A nanobody against the metallochaperone ArsD

The target was ArsD, the arsenite efflux transporter metallochaperone from Domibacillus, possibly represented here by a single domain.

Target sequence: MTTIHIFDPAMCCSGTCGPRVDPELARVAASVHMWQEKGAHIKRFNLADHSEAFLENETVHTLMQEKGPGILPIIFLNGEVVKERMYPTDAEFAEWLGAEAGSLQK

The starting binder was a 118-residue nanobody: QVQLVQSGGGLVQAGGSLRLSCAASVRDASLLKMGWYRQAPGKQRELVADISVSGTTNYADSGKGRFTISRDNAKNTVYLQMNRLKPEDTAVYYCHARVWSGGMVDAWGQGTQVTVSS

Modelled complex:
């Protein structure tokens, strides 16, 4: 079973952070949603909403202490860090998940 | 560095309403979440409600449906609207903030008394 955990940076929710939508964040959200609907095991943790998860994951906590919150996002594949500062591309999602989640009949 | 200044509170009769305010002054830190805890005499401090900078709210069961937390992002201020107050809501209410400042830090306001008379 392939598991992806994504540790996201905090998001500003005020009107001063503005209506500007980051196309990369929109792409990632759409890709995660699509793969989850296909049964993929993807979880996201936001620094603002899920700060306890950041404390409880020793690797995340250490990386943030050493490199600061600018290290986010941090991407785990089956418990191991595979990317820092960058989200997975659509090709990476397909590579990691496609054989397991998307290849099942029905 | 984070400093929290509370206002509001006081004495109100059962069934009444109060609004608590907490303004955050943040320097060299990233604010993540603010909220309210309360502590009644002889009891442990308990969460009432919190709201993250992304706008996600969380409510304890004791006040759910009666209490509303909100945030004014322009002022770094959170509000707790407390309606249909009961004598068991009597407590000292503490503003809380969680921030990242070279590590995860929790900061607390001075506390404000809320007394609900029957």
């Amino acid at each position: 079973m392939t598991t992806i955990h994504i540790f996201d940076p905090a998001m500003c929710c005020s009107g001063t952070c503005g209506p500007r939508v980051d196309p990369e964040l929109a792409r990632v959200a759409a890709s995660v949603h699509m793969w989850q609907e296909k049964g993929a095991h993807i979880k996201r943790f936001n620094l603002a909403d899920h700060s306890e998860a950041f404390l409880e994951n020793e690797t995340v906590h250490t990386l943030m202490q050493e490199k600061g919150p600018g290290i986010l996002p941090i991407i785990f594949l089956n418990g191991e860090v595979v990317k820092e500062r960058m989200y997975p591309t659509d090709a990476e999602f397909a590579e990691w998940l496609g054989a397991e989640a998307g290849s099942l009949q029905k | 560095q984070v400093q929290l200044v509370q206002s509001g509170g006081g004495l109100v009769q059962a069934g009444g309403s109060l609004r608590l305010s907490c303004a955050a002054s943040v320097r060299d830190a990233s604010l993540l979440k603010m909220g309210w805890y309360r502590q009644a005499p002889g009891k442990q401090r308990e969460l009432v409600a919190d709201i993250s900078v992304s706008g996600t709210t969380n409510y304890a069961d004791s006040g759910k449906g009666r209490f509303t937390i909100s945030r004014d992002n322009a002022k770094n201020t959170v509000y707790l609207q407390m309606n249909r107050l009961k004598p068991e809501d009597t407590a000292v209410y503490y503003c809380h903030a969680r921030v990242w400042s070279g590590g995860m830090v929790d900061a607390w306001g001075q506390g404000t008394q809320v007394t609900v008379s029957s």

Numbering is sequential along each chain and follows no antibody scheme. All structures were predicted and all outcomes came from comparing their computed interface scores, so nothing was measured.

The nanobody initially used all three binding loops, or CDRs. Leu32 in CDR1 rested against target Leu47. In CDR2, Ser52, Ser54 and Thr56 hydrogen-bonded to target Asp49, with Ser52 also meeting Ala48. CDR3 faced the target's helices: Arg98 bonded to Ser51 and Glu52, Trp100 lay against Met64, Gln65 and Pro69, and Met104 against Ser51 and Leu55. Each design was compared with its parent sequence, the best found up to that point.

1. Histidine in place of Ser54 in CDR2 left the score about level. Histidine kept the hydrogen bond to target Asp49, added one to the backbone of Ala10 and reached Cys13. These extra contacts brought no evident benefit, and serine stayed.

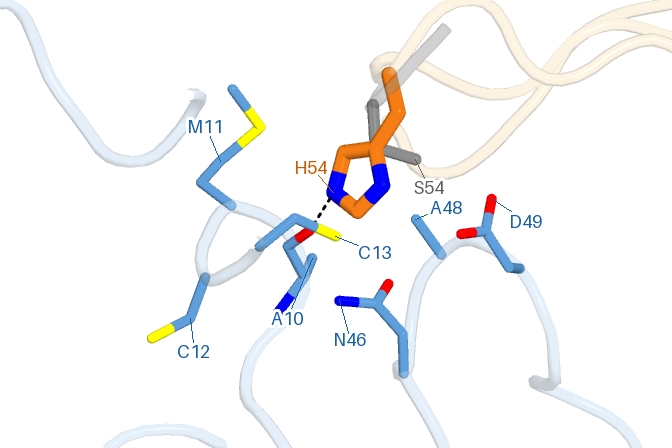
Histidine in place of Ser54 near target Ala10, Cys13 and Asp49, with the old side chain gray, the new one orange and target residues blue. Only one of the repeated predictions is pictured each time, with dashes for its possible hydrogen bonds; a bond that most other predictions lack is treated as absent in the text.

2. Leucine in place of Met104 in CDR3 also scored on a par with the parent sequence. Similarly hydrophobic, it covered the same target residues, Ser51 and Leu55. Binder Trp100 traded target Gln65 for Leu55, and binder Arg98 lost its hydrogen bond to Ser51. Methionine was kept.

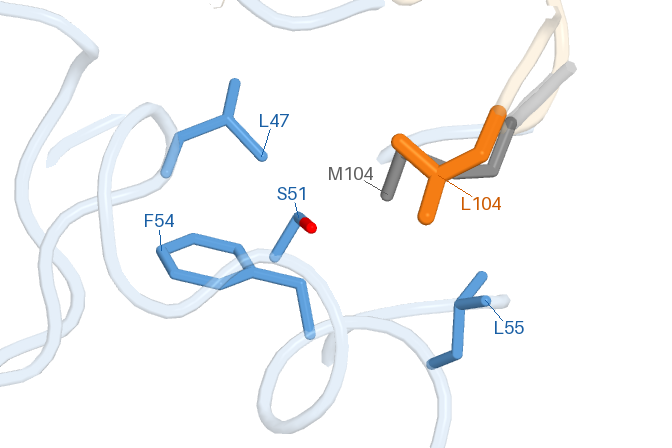
Leucine in place of Met104, with target Ser51 and Leu55.

3. Glycine in place of Leu32, with proline in place of Ser52, was far inferior by the score. The complex could not be placed reliably. Glycine removed the side chain that had met target Leu47, while proline removed the hydroxyl available to Asp49 and constrained the backbone. Either could have been responsible.

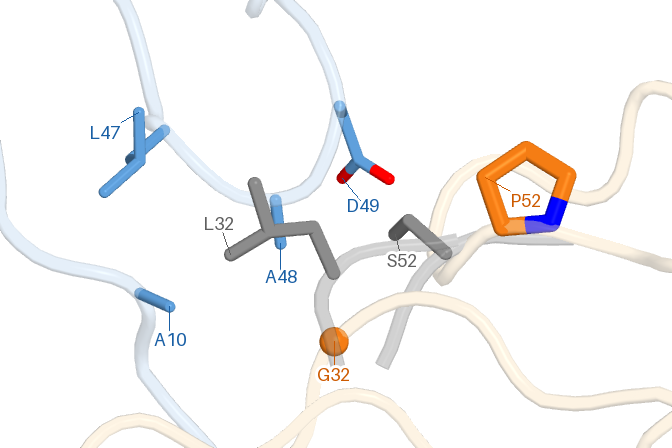
Glycine in place of Leu32 and proline in place of Ser52, with target Leu47, Ala48 and Asp49.

4. Leucine in place of Ser30 and arginine in place of Lys33, both in CDR1, gave a design superior by the score. Serine had made no consistent contact, whereas leucine met the nonpolar ring of target Pro69. Lysine had only grazed target Ala48 and Ser51, whereas arginine, with its broad charged tip, formed a salt bridge to Asp49. Either contact might have helped, and both changes entered the parent sequence.

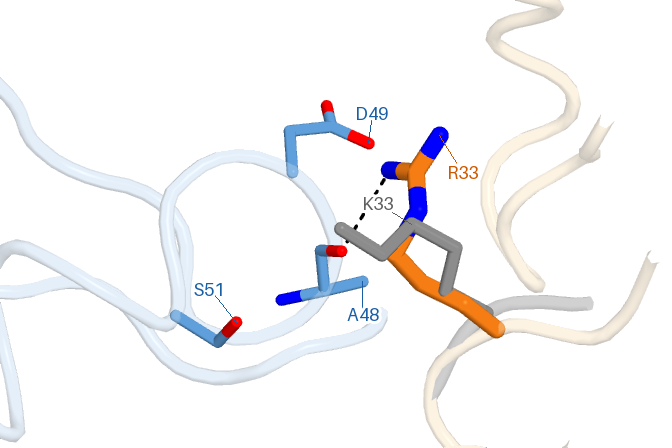
Arginine in place of Lys33, with target Ala48, Asp49 and Ser51.

5. Isoleucine in place of Leu32, combined with leucine in place of Met104, proved far inferior by the score. Position 32 still met target Leu47 and Ala48, and position 104 kept its partners. Binder Trp100 lost Gln65, but that had also happened harmlessly in design 2, so the contacts explained little. Leu104's earlier neutrality cast suspicion on isoleucine, which branches closer to the backbone, although it was not tested alone.

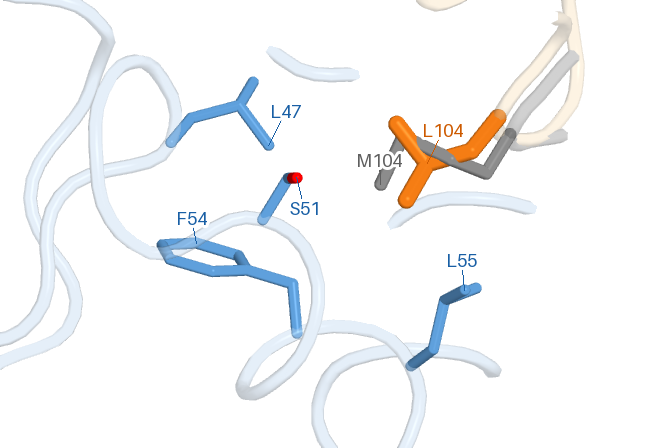
Leucine in place of Met104, shown with target Leu47, Ser51, Phe54 and Leu55.

6. With serine in place of Val53 in CDR2 and leucine in place of Arg98 in CDR3, the design was markedly inferior by the score. Position 53 remained only lightly engaged with the target. Leucine could make neither arginine's hydrogen bond to target Ser51 nor its salt bridge to Glu52, and binder Leu32 lost Ala48. The missing polar bonds were a plausible cause, though the two changes were not separated.

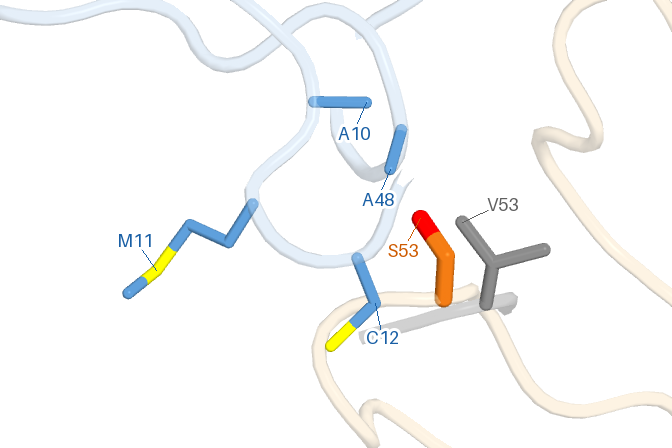
Serine in place of Val53, with target Ala10, Met11, Cys12 and Ala48.

7. Histidine in place of Ser54, now alongside Leu30 and Arg33, again scored about even. This time it hydrogen-bonded to target Asn46 as well as Asp49. The additional partner gave no clear advantage, and the parent sequence stood.

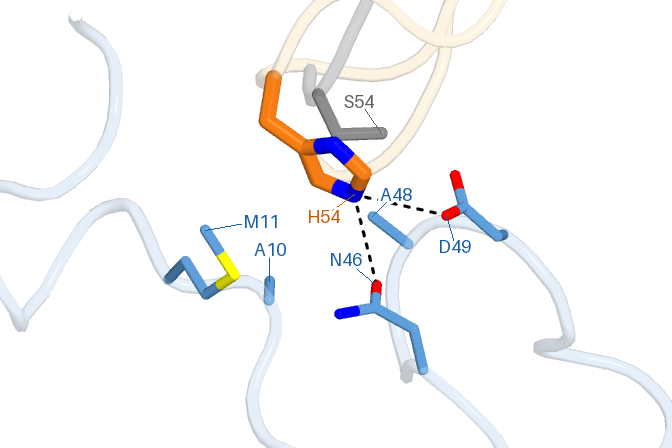
Histidine in place of Ser54, with target Asn46 and Asp49.

8. Asparagine in place of Val53 was inferior by the score. Valine had brushed target Ala10 and Ala48, while asparagine brushed Met11, Cys12 and Ala48 without forming a hydrogen bond. An amide near a surface can give up water without gaining a partner, which may have been the cost in this setting.

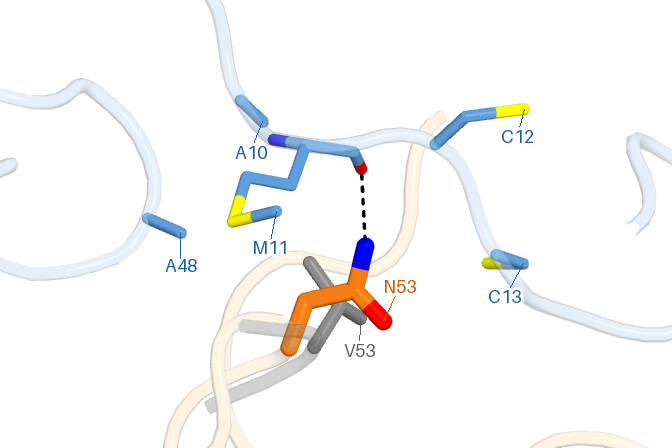
Asparagine in place of Val53, with target Ala10, Met11, Cys12 and Ala48.

9. Asparagine in place of Ser54 came out superior by the score and was carried forward. An amide can both donate and accept hydrogen bonds, and this one joined target Asn46 to the existing partner, Asp49. Histidine had reached the same pair in design 7 without a gain, so the contacts alone did not explain the difference.

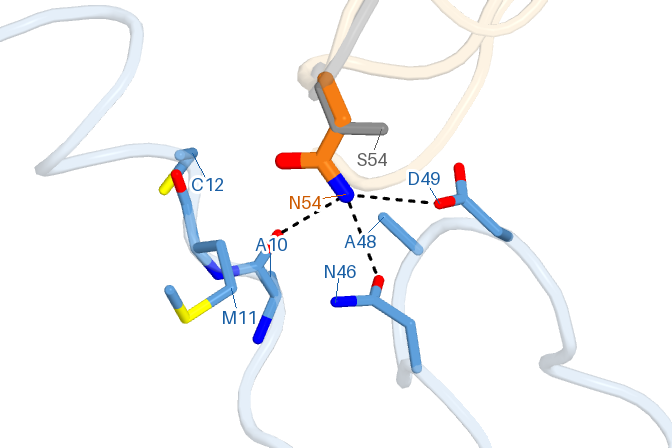
Asparagine in place of Ser54, with target Asn46, Ala48 and Asp49.

10. Methionine in place of Leu32 was inferior by the score. Both side chains lay against target Leu47 and Ala48, so no lost contact accounted for it. Leucine's shape may simply have fitted this nonpolar patch better than the slimmer, more flexible methionine.

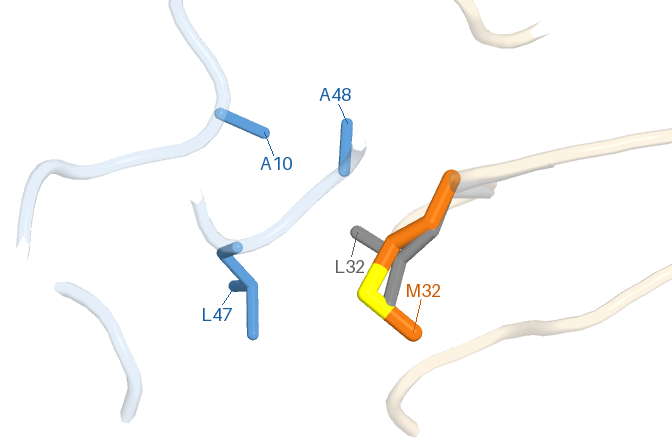
Methionine in place of Leu32, with target Ala10, Leu47 and Ala48.

11. Tryptophan in place of Leu32, together with lysine in place of Arg33, was far inferior by the score. No dependable binding arrangement emerged. In this parent sequence Arg33 only skimmed target Ala48 and Asp49, and lysine had been tolerated at the start. Crowding of the Leu47 patch by tryptophan therefore seemed the likelier cause, without being established.

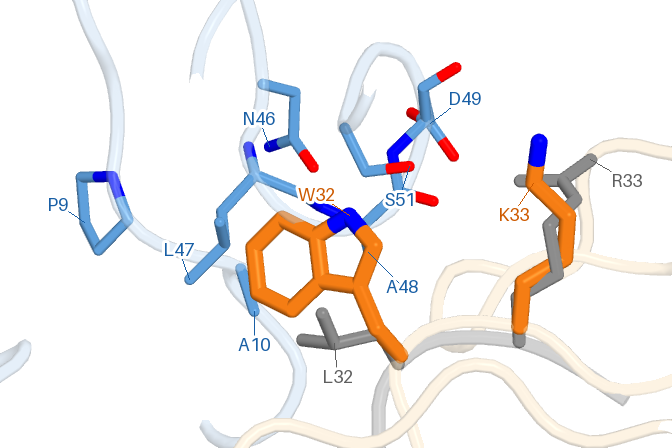
Tryptophan in place of Leu32 and lysine in place of Arg33, overlaid on the parent sequence's pose near target Leu47, Ala48 and Asp49.

12. Glutamate in place of Arg33 and glutamine in place of Asn54 made the design greatly inferior by the score. Its position on the target was uncertain. Glutamate would have brought negative charge near target Asp49, and the longer glutamine might have overshot asparagine's hydrogen bonds to Asn46 and Asp49. Their contributions could not be told apart.

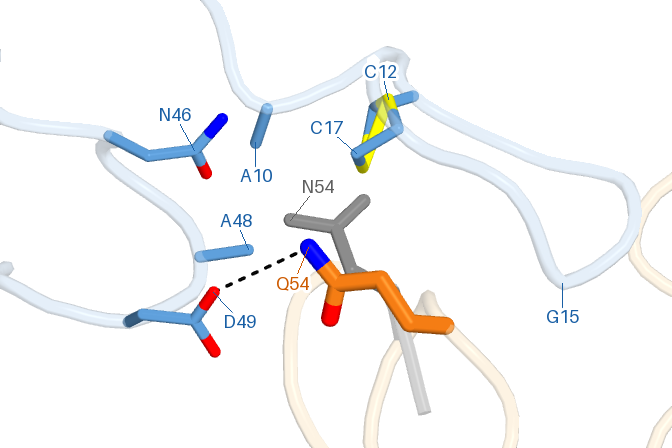
Glutamine in place of Asn54, with target Asn46, Ala48 and Asp49.

13. Phenylalanine in place of Asn54 was far inferior by the score. Its ring settled against target Ala10, Asn46 and Ala48, but the hydrogen bonds to Asn46 and Asp49 disappeared. Serine, histidine and asparagine had all bonded to Asp49, suggesting that nonpolar contact could not replace a polar partner here.

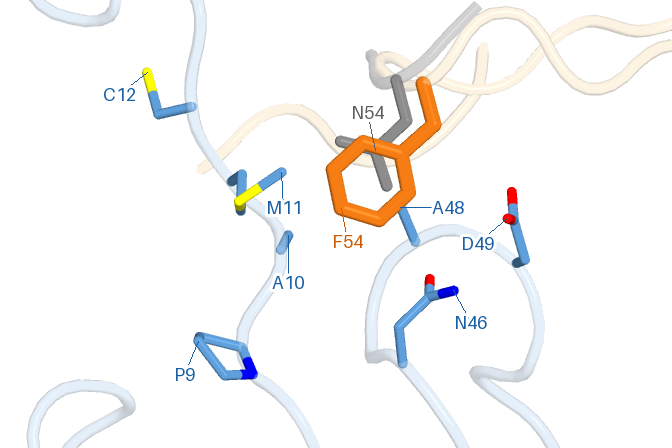
Phenylalanine in place of Asn54, with target Ala10, Asn46, Ala48 and Asp49.

14. Asparagine in place of Val53, paired with histidine in place of Asn54, was superior by the score, and both were adopted. Where valine had made glancing contacts, Asn53 hydrogen-bonded to the backbone of target Ala10. His54 gave up Asn46, kept Asp49 and lay against Met11 and Cys12, while binder Arg33 regained its salt bridge to Asp49. Neither change had helped alone in earlier parent sequences, so they may have worked together, with histidine letting the neighboring amide find a partner.

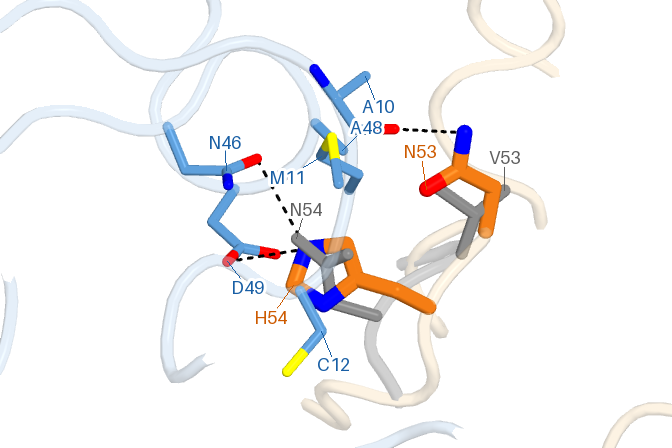
Asparagine in place of Val53 and histidine in place of Asn54, with target Ala10, Met11, Cys12 and Asp49.

15. Lysine in place of Leu32 left the design far inferior by the score. The prediction gave no trustworthy placement. Leucine had covered target Leu47 and Ala48, a nonpolar surface that probably offered little to compensate a charged side chain.

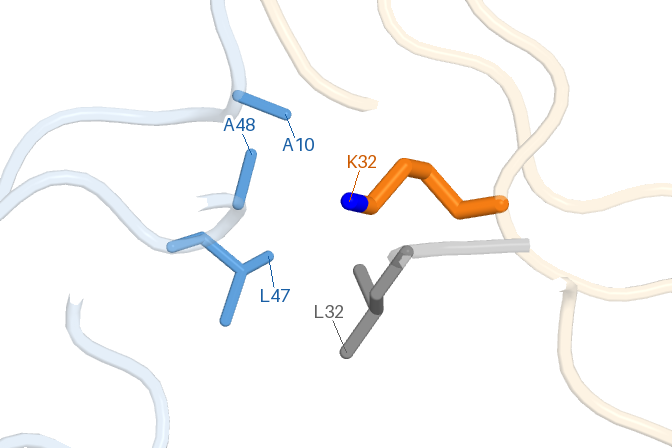
Lysine in place of Leu32, with target Ala10, Leu47 and Ala48.

16. Histidine in place of Arg33 was far inferior by the score. Shorter and mostly uncharged, it lost the salt bridge to target Asp49 and only brushed Ala48 and Ser51. Binder Asn53 also lost its bond to Ala10, and His54 shifted from target Cys12 to Cys13. This suggested that arginine helped position CDR2 as well as pairing with Asp49.

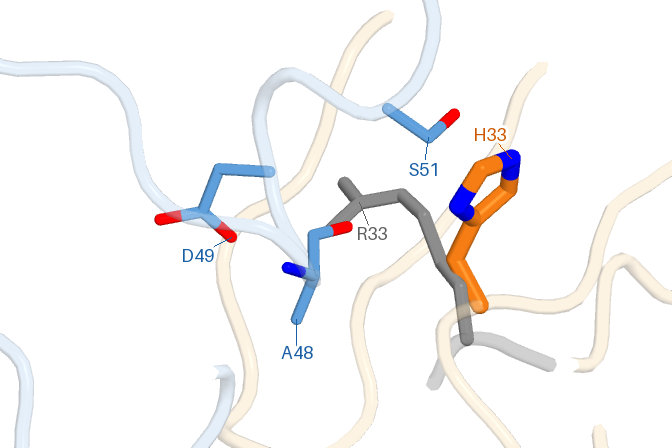
Histidine in place of Arg33, with target Ala48, Asp49 and Ser51.

The best overall was design 14, carrying Leu30, Arg33, Asn53 and His54. It was far superior to the start by the score, and its interface was predicted with confidence.

Final sequence: QVQLVQSGGGLVQAGGSLRLSCAASVRDALLLRMGWYRQAPGKQRELVADISNHGTTNYADSGKGRFTISRDNAKNTVYLQMNRLKPEDTAVYYCHARVWSGGMVDAWGQGTQVTVSS

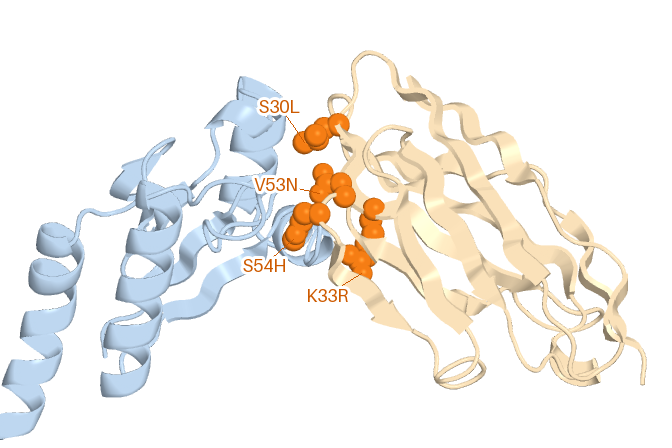
The whole final complex, with the target pale blue, the binder pale orange and the side chains that differ from the start as orange spheres.

For this target, the predictions favored surrounding Asp49 with complementary groups: arginine at binder position 33 and hydrogen-bonding side chains at 52 and 54, with Thr56 alongside. Asparagine at 53 was favored when paired with His54, together engaging the target's Ala10 to Cys12 loop. Leucine was the preferred cover for target Leu47 and Ala48, since every design that replaced binder Leu32 was inferior.

Along the helices, the favored design placed Leu30 against target Pro69, Arg98 against Ser51 and Glu52, and Trp100 across His61, Met64, Gln65 and Pro69, although none of these was changed alone. Position 104 accepted methionine or, in the starting design, leucine against Ser51 and Leu55. The predictions argued most directly against lysine or methionine at 32, histidine at 33, phenylalanine at 54, and asparagine at 53 beside Ser54. Paired changes also gave reason for caution about a negative charge at 33, proline at 52 and loss of the charge at 98.